The binder covered a largely helical surface of a DUF86 domain-containing protein from Actinomycetota, where nonpolar side chains lay beside a loop bearing charged residues. All structures and binding outcomes described here came from computation, and none from experiment.

Target sequence: MTERRMDAEVVRNKLDAIGRARATLARIDPLDASRLEEDGVIAAAVERLLCRMVDLAVETNTHLSGALLNRAPSDYRNSFELAHEAGALTKELVERIKPSVGLRNTIVHEYIKVDYSIVAAAVPLALETYSEYQRQLARFVLDQAKASAR

Starting sequence of the 64-residue minibinder: SMSPEGFLEHIKKRAKKKIREAREAVKNSSGGDRKKNEKELKKVLLSYRVYAYDFGLDFEEILQ

Folding the sequences together gives this model.
């Protein structure tokens, strides 16, 4: 077996899941540090949605790198670099979206305290960058379908 | 909306503020309260060292 093609259905399913997580996060409005500090249920939801978007994007990037580059990412940040190398993401988006990996890492560290001022500040940036991620990946899937039809 | 650079700057400012507050709490306390505040300072320092690592920031710069 030689090179594998990207599985468009796998990518679309993951993009749909990212879209649902993003839509749910967007409904939590207005959102600031005080609300997160005062409402542990909302805080848990925001944390989970931010981490879920990152994890799903890394899974998508990992699929692309395996299928198109025959490579596995060395870490979460590298997964976005490989998606860029595969042609799916602009370098500009990769640099803008990488801080979300840092945020995900801080949230999952059970031995440190989450700073909700930082989480609240991250939400608008995450909503913007993951919307652009979806847009670029959707375009890439279409471009790959055209290339395969030849 | 906030740029990635602005977000990183927010993290730096937040870390400096929280560390400064924890240091002042130690400085302004005595007895059992001081021991409690020293323990809290250690937790704050650990947390923002991890933040700095995870976001690619220079923790020594933050400590100034």
């Amino acid at each position: 077996m030689t090179e594998r093609r990207m599985d468009a259905e796998v990518v679309r399913n993951k993009l749909d899941a990212i879209g649902r997580a993003r839509a749910t996060l967007a409904r939590i409005d207005p959102l600031d540090a005080s609300r997160l500090e005062e409402d542990g249920v909302i805080a848990a939801a925001v944390e989970r949605l931010l981490c879920r978007m990152v994890d799903l994007a890394v899974e998508t990037n990992t699929h692309l790198s395996g299928a198109l580059l025959n490579r596995a990412p060395s870490d979460y940040r590298n997964s976005f670099e490989l998606a860029h190398e595969a042609g799916a993401l602009t370098k500009e988006l990769v640099e803008r979206i990488k801080p979300s990996v840092g945020l995900r890492n801080t949230i999952v560290h059970e031995y440190i305290k989450v700073d909700y001022s930082i989480v609240a500040a991250a939400v608008p940036l995450a909503l913007e960058t993951y919307s652009e991620y979806q847009r670029q990946l959707a375009r890439f899937v279409l471009d790959q379908a055209k290339a395969s039809a030849r | 909306s906030m740029s990635p650079e602005g977000f990183l700057e927010h993290i730096k400012k937040r870390a400096k503020k929280k560390i400064r507050e924890a240091r002042e709490a130690v400085k302004n306390s005595s007895g059992g309260d001081r021991k409690k505040n020293e323990k809290e300072l250690k937790k704050v320092l650990l947390s923002y060292r991890v933040y700095a690592y995870d976001f690619g920031l220079d923790f020594e710069e933050i400590l100034q």

The binder's first helix lay mainly against the target segment from Ser117 to Leu125. Its second helix ran past target Pro99 to Thr106 and the loop from His109 to Asp115. Each trial changed the parent sequence, meaning the best design up to that point, and was judged against it.

Trial 1 changed binder Ser47 to Leu in the second helix. The serine had touched target Ile112 and formed a hydrogen bond to the backbone of Lys113. The variant was predicted to bind worse and was discarded. Leucine still met Ile112 but no longer engaged Lys113, suggesting that nonpolar contact with Ile112 alone was a poor replacement.

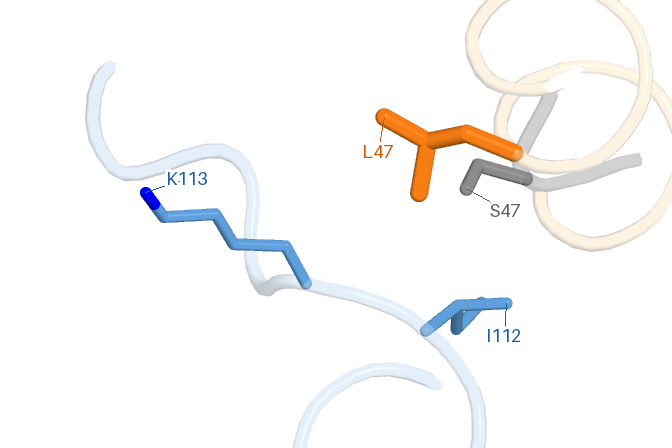
Binder Ser47 to Leu beside target Ile112 and Lys113, with the old side chain gray, the new one orange and target residues blue. These views use one predicted model apiece and draw its polar contacts as dashes; the text counts only contacts that most of the models share.

In trial 2, the substitution was Ile11 to Lys in the binder's first helix, where isoleucine had rested against target Ile118. Predicted binding was greatly reduced, and Ile11 stayed. No reliable bound arrangement emerged, so new contacts could not be assigned. A charged group was probably costly so close to a nonpolar surface.

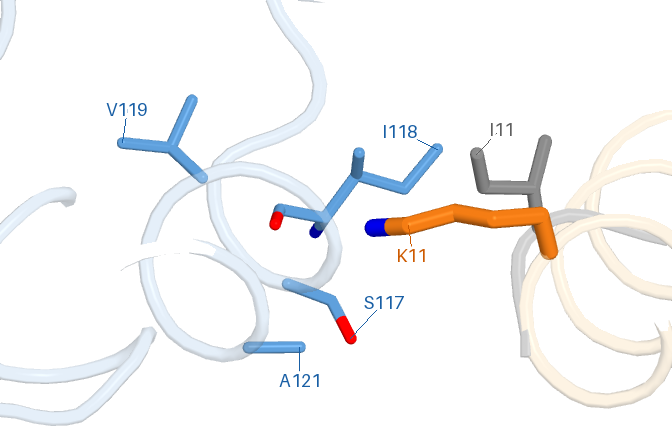
Binder Ile11 to Lys, overlaid on the parent's pose, near target Ser117, Ile118, Val119 and Ala121.

Trial 3 changed binder Phe55 to Tyr, adding a hydroxyl to a second-helix ring that had covered target Pro99, Gly102, Leu103 and Thr106. The design ranked lower and was set aside. Tyrosine formed a hydrogen bond to the Leu103 backbone but lost Pro99, while binder Asp54 lost contact with Gly102. Accommodating the hydroxyl may have displaced the ring.

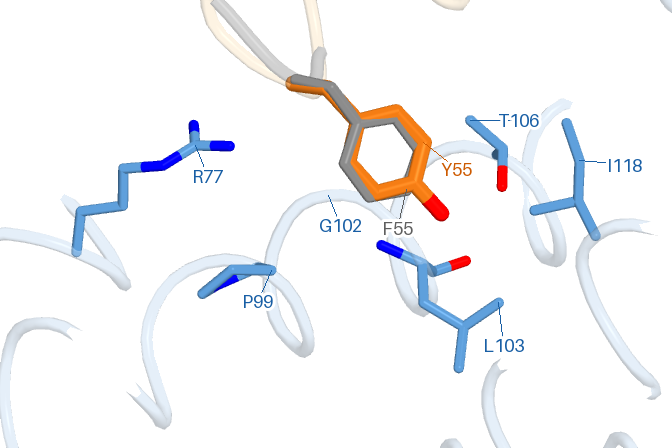
Binder Phe55 to Tyr among target Pro99, Gly102, Leu103 and Thr106.

Trial 4 converted binder Ile11 to Leu, again opposite target Ile118. The result was expected to be a weaker binder and was dropped. Leucine still reached Ile118, but neighboring binder His10 no longer did. Since the two isomers differ only in branching, shape seemed to matter here as well as hydrophobicity.

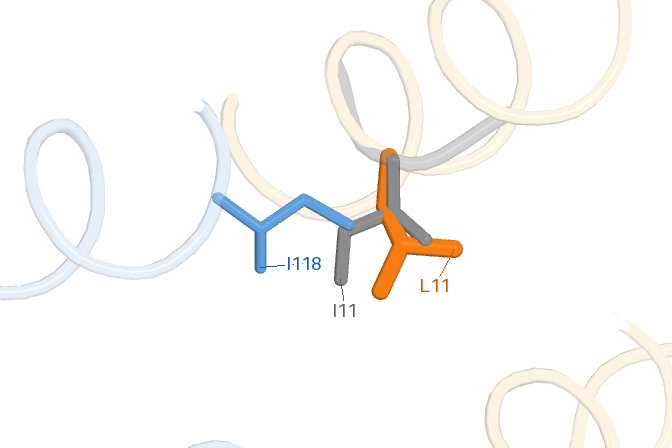
Binder Ile11 to Leu opposite target Ile118.

Trial 5 changed Tyr48 to Arg in the binder's second helix. Tyrosine had lain against target Asp115 and hydrogen-bonded to it. The modelled interface deteriorated, so tyrosine was retained. Arginine formed a salt bridge with Asp115, but binder His10 lost its bond to the target's Ser117 backbone, and binder Arg14 lost contact with target Ile118. The new charge pair apparently did not make up for disturbing the first helix.

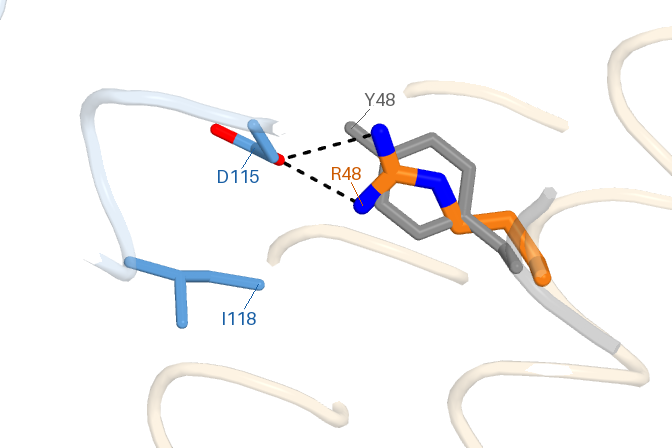
Binder Tyr48 to Arg near target Asp115 and Ile118.

At the binder's amino terminus, trial 6 changed Ser1 to Asn. Serine had made a hydrogen bond to target Glu128. Predicted binding was essentially unchanged, and the parent sequence stood. Asparagine lacked that bond and only grazed target Pro124. A bond at a mobile chain end, competing with water, probably contributed little.

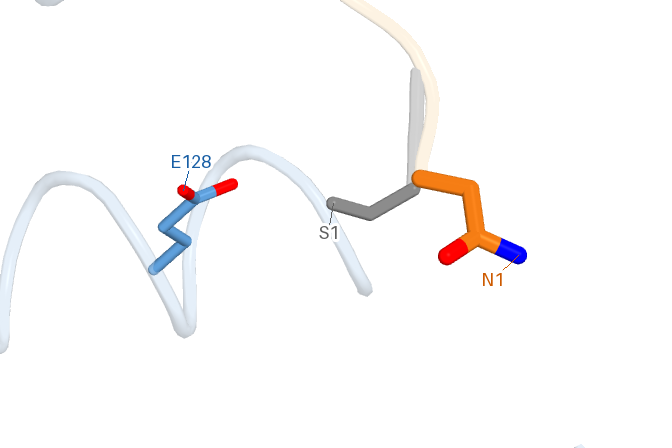
Binder Ser1 to Asn near target Glu128.

Trial 7 changed binder Phe55 to Gly, removing the ring that lay over target Pro99, Gly102, Leu103 and Thr106. This variant was predicted to bind worse and was not kept. Glycine merely brushed target Lys98 and Pro99. Nearby contacts rearranged: binder Leu8 reached Pro99 and binder Val50 traded target His109 for Asn105 and Thr106, while binder Tyr51 and Asp54 lost target Ile112 and Arg77, respectively. The gains evidently could not replace the ring, and glycine may also have loosened the helix.

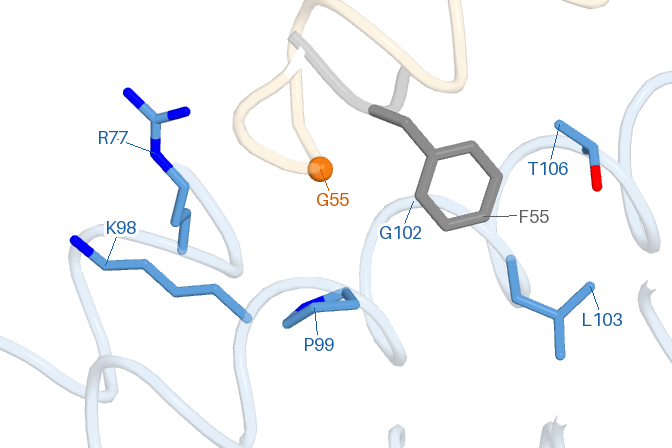
Binder Phe55 to Gly with target Arg77, Lys98, Pro99, Gly102, Leu103 and Thr106.

Trial 8 combined two binder substitutions, Met2 to Phe in the terminal loop and Phe7 to Met in the first helix. Met2 had touched target Ala121, and Phe7 had nestled among target Pro99, Ile118, Ala121, Ala122 and Leu125. The pair ranked lower and was rejected. Phe2 contacted Pro124, and Met7 retained only Ala122. Loss of the broad aromatic contact at position 7 was a plausible cause, although neither substitution was tested alone.

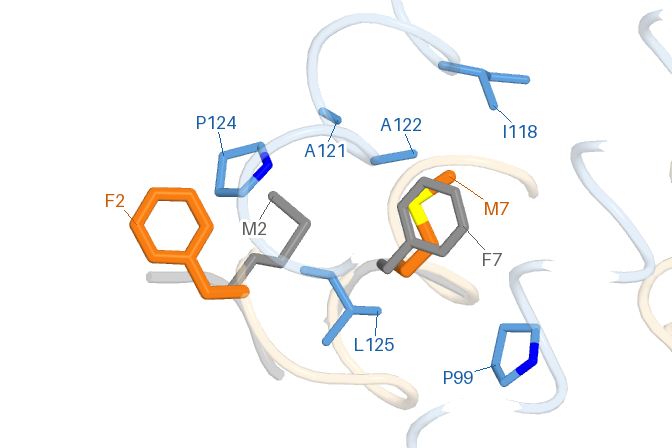
Binder Met2 to Phe and Phe7 to Met with target Pro99, Ile118, Ala121, Ala122, Pro124 and Leu125.

Trial 9 changed His10 to Phe in the binder's first helix. Histidine had hydrogen-bonded to the side chain and backbone of target Ser117 and touched Ile118 and Ala121. The modelled interface improved, and this design became the parent sequence. Phenylalanine lay against the same residues, while binder Arg14 gained a hydrogen bond to Ser117. A nonpolar ring probably suited Ile118 and Ala121 better, with arginine taking over the polar role.

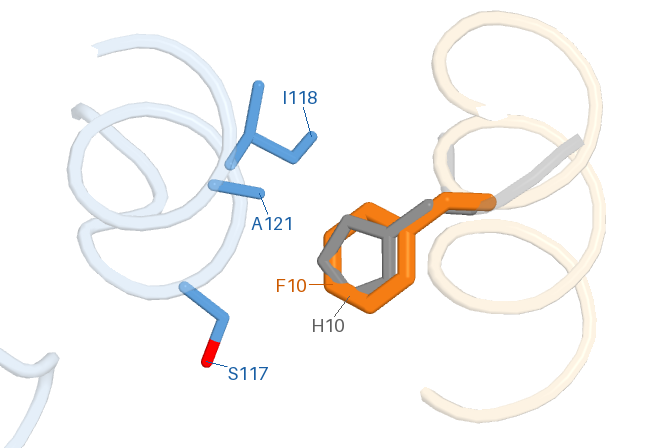
Binder His10 to Phe against target Ser117, Ile118 and Ala121.

In trial 10, the substitution was binder Phe55 to His, at the ring covering target Pro99, Gly102, Leu103 and Thr106. Predicted binding was reduced, and phenylalanine remained. Histidine bonded to the Leu103 backbone but lost Pro99 and Thr106, and binder Arg14 no longer lay closely against target Asp115. As with tyrosine, a hydrogen bond seemed a poor exchange for nonpolar coverage.

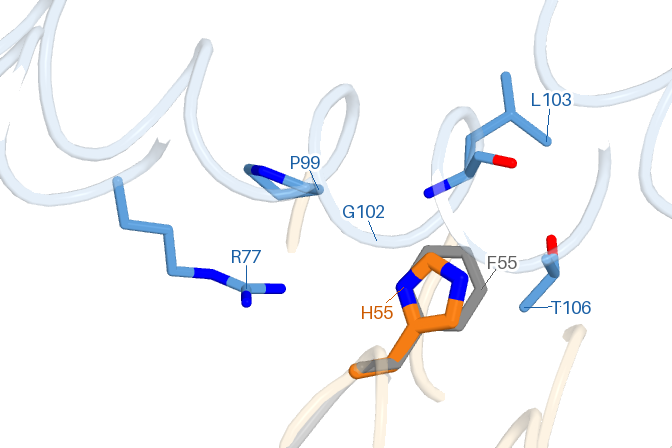
Binder Phe55 to His with target Arg77, Pro99, Gly102, Leu103 and Thr106.

Trial 11 changed binder Tyr48 to Ile, replacing a hydrogen-bond partner of target Asp115. The variant was expected to be a weaker binder and was discarded. Isoleucine made no consistent contact with the target. Binder Lys18 gained a salt bridge to Asp115, but binder Arg14 lost its bond to target Ser117 and binder Tyr51 lost target Ile112. The shorter side chain probably lacked both the reach and the polarity this site favored.

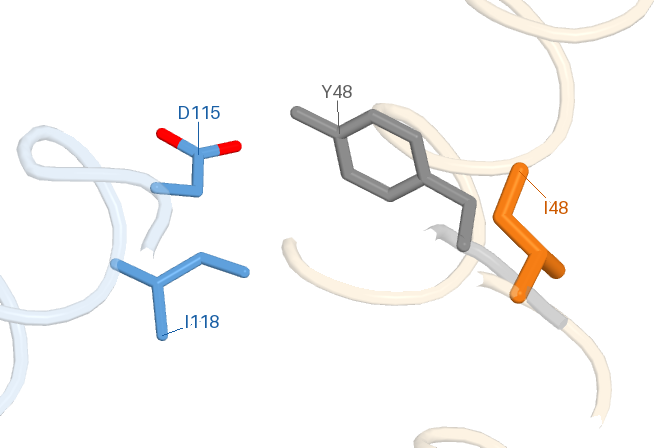
Binder Tyr48 to Ile near target Asp115 and Ile118.

Trial 12 changed Lys18 to Asn in the binder's first helix, where lysine had only skimmed target Asp115. The design ranked about level with the parent sequence and did not replace it. Asparagine was similarly peripheral. Binder Glu40 gained a salt bridge to target Lys113, while binder Arg14 lost its close fit against Asp115 and its bond to target Ser117. These shifts may have cancelled out.

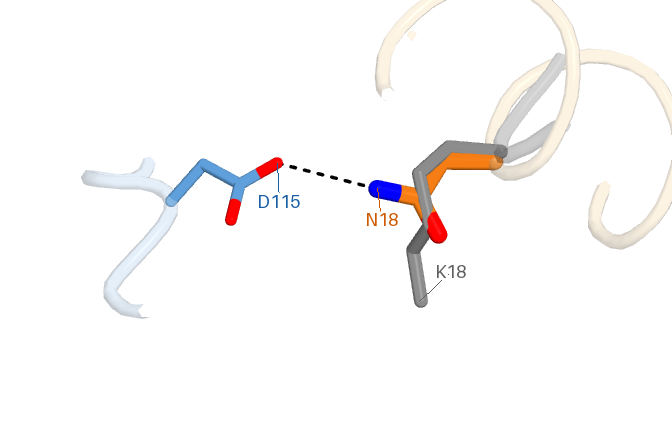
Binder Lys18 to Asn near target Asp115.

Trial 13 paired Phe10 to Val with Ile11 to Pro in the binder's first helix. Phe10 had covered target Ser117, Ile118 and Ala121, and Ile11 had also met Ile118. The design ranked far lower and was abandoned. It could not be placed reliably on the target. Proline, which lacks a backbone amide hydrogen, may have broken the helix, and valine offered less surface, but their effects could not be separated.

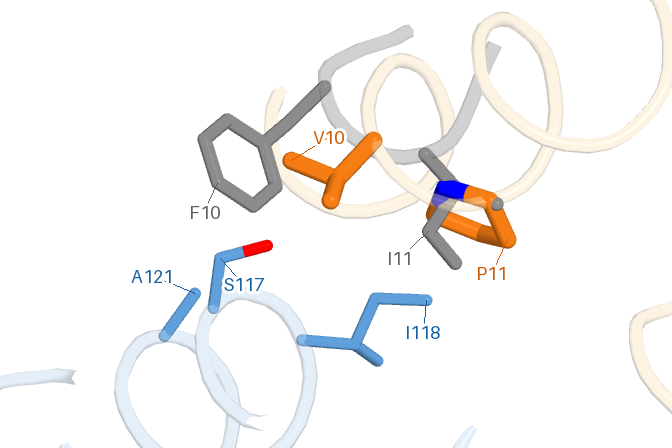
Binder Phe10 to Val and Ile11 to Pro with target Ser117, Ile118 and Ala121.

Trial 14 changed binder Ser47 to Asn. In the current parent sequence, serine touched target Ile112 without its earlier bond to Lys113. The variant was predicted to bind better and was carried forward. Asparagine gave up Ile112, lay against Lys113 and hydrogen-bonded to its backbone. The longer polar side chain probably reached this part of the loop more readily.

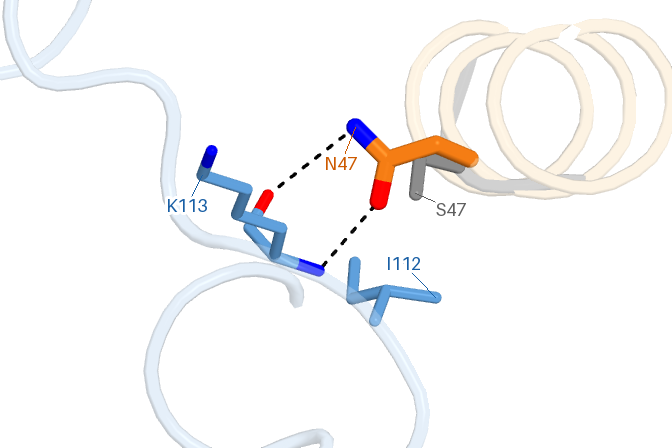
Binder Ser47 to Asn beside target Ile112 and Lys113.

Trial 15 made a substitution in each binder helix, Pro4 to Ala and Asp54 to Asn. Proline had touched target Arg96 and Leu125. Aspartate had contacted target Gly102, Asn105 and Thr106, with hydrogen bonds to His109 and, through its own backbone, to Arg77. Predicted binding was improved, and both substitutions entered the parent sequence. Ala4 kept only Arg96. Asn54 bonded to Thr106 in place of His109 and retained Arg77, Gly102 and Asn105. Binder Leu8 also reached target Pro99, and binder Tyr51 bonded to the target's Lys113 backbone. A neutral amide may have been easier to bury, or alanine may have let the first helix settle, but neither could be credited alone.

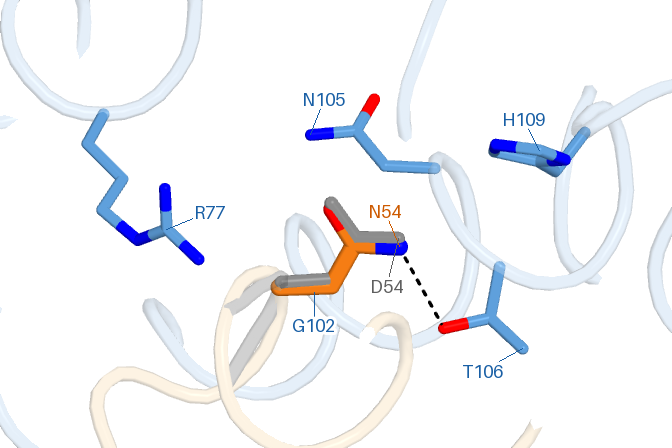
Binder Asp54 to Asn among target Arg77, Gly102, Asn105, Thr106 and His109.

Trial 16 changed binder Ser1 to Arg, at a terminus now making only glancing contact with target Pro124 and Glu128. The modelled interface was about as good as before, and serine stayed. Arginine just brushed Pro124 and formed no salt bridge with Glu128, again suggesting that this position contributed little.

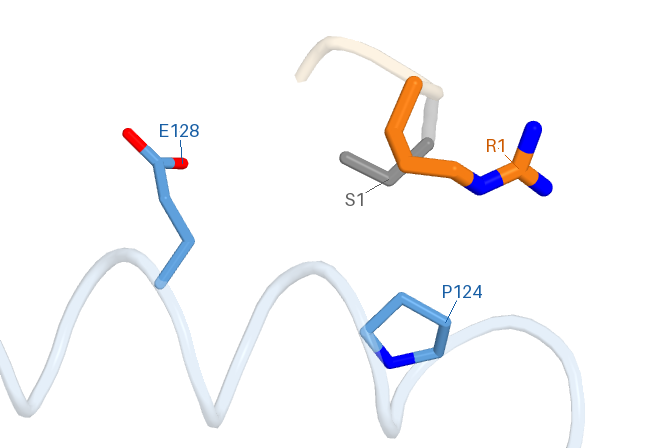
Binder Ser1 to Arg near target Pro124 and Glu128.

Trial 17 enlarged two side chains in the binder's first helix, changing Ala4 to Tyr and Phe10 to Trp. Alanine had touched target Arg96, and phenylalanine had covered Ser117, Ile118 and Ala121. The combination was predicted to bind worse and was dropped. Tyr4 contacted target Arg96, Pro99 and Thr129, hydrogen-bonding to the threonine, while Trp10 kept the old ring's partners and binder Asn54 bonded to target Asn105. However, binder Phe7 and Leu8 lost Pro99, and binder Tyr51 lost its bond to target Lys113. Bulk at either position may have displaced well-fitted residues.

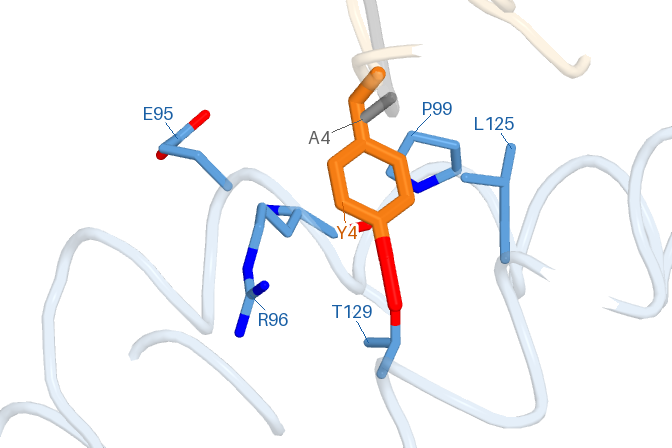
Binder Ala4 to Tyr with target Glu95, Arg96, Pro99, Leu125 and Thr129.

Trial 18 changed binder Asn47 to Trp. Asparagine had rested against target Lys113 and bonded to its backbone. Predicted binding showed no clear change, so asparagine was retained. Tryptophan lost the hydrogen bond but spanned both Ile112 and Lys113. Broader contact may have compensated, in contrast to leucine, which had reached only Ile112.

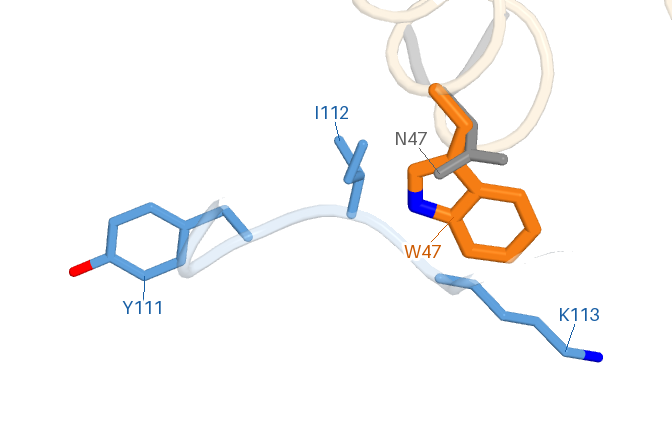
Binder Asn47 to Trp beside target Tyr111, Ile112 and Lys113.

The best design was the one from trial 15, carrying Pro4 to Ala, His10 to Phe, Ser47 to Asn and Asp54 to Asn. It ranked far higher than the starting design, and its interface was predicted with confidence.

Final sequence: SMSAEGFLEFIKKRAKKKIREAREAVKNSSGGDRKKNEKELKKVLLNYRVYAYNFGLDFEEILQ

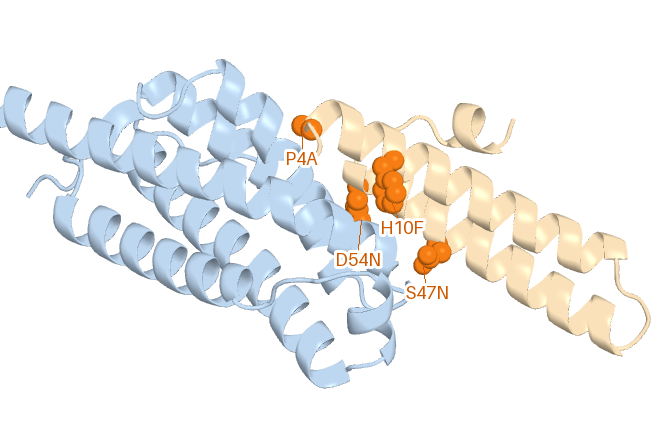
The whole final complex, with the target pale blue, the binder pale orange and side chains that differ from the start as orange spheres.

The predictions favored a binder with a closely fitted nonpolar center. In the first helix, Phe7, Phe10 and Ile11 gathered around target Ile118, with the rings extending to Ala121. In the second, Phe55 covered target Pro99, Gly102 and Leu103, where a plain aromatic ring was preferred to polar rings or glycine.

Around that center, the models favored polar groups able to reach the target loop. Binder Arg14 paired with target Asp115, binder Tyr48 hydrogen-bonded to it, and binder Tyr51 bonded to the loop's backbone. Position 47 did best with a side chain lying against target Lys113, whether asparagine or tryptophan. Binder Ala4 and Asn54 were favored as a pair, while positions 1 and 18 were indifferent to the substitutions tried.

Above all, the predictions argued against lysine at binder position 11 and the combination of Val10 with Pro11. They also disfavored altered branching at position 11, arginine or isoleucine at 48, joint enlargement of positions 4 and 10, and new polar bonds gained at the expense of nonpolar contact with target Pro99 or Ile118.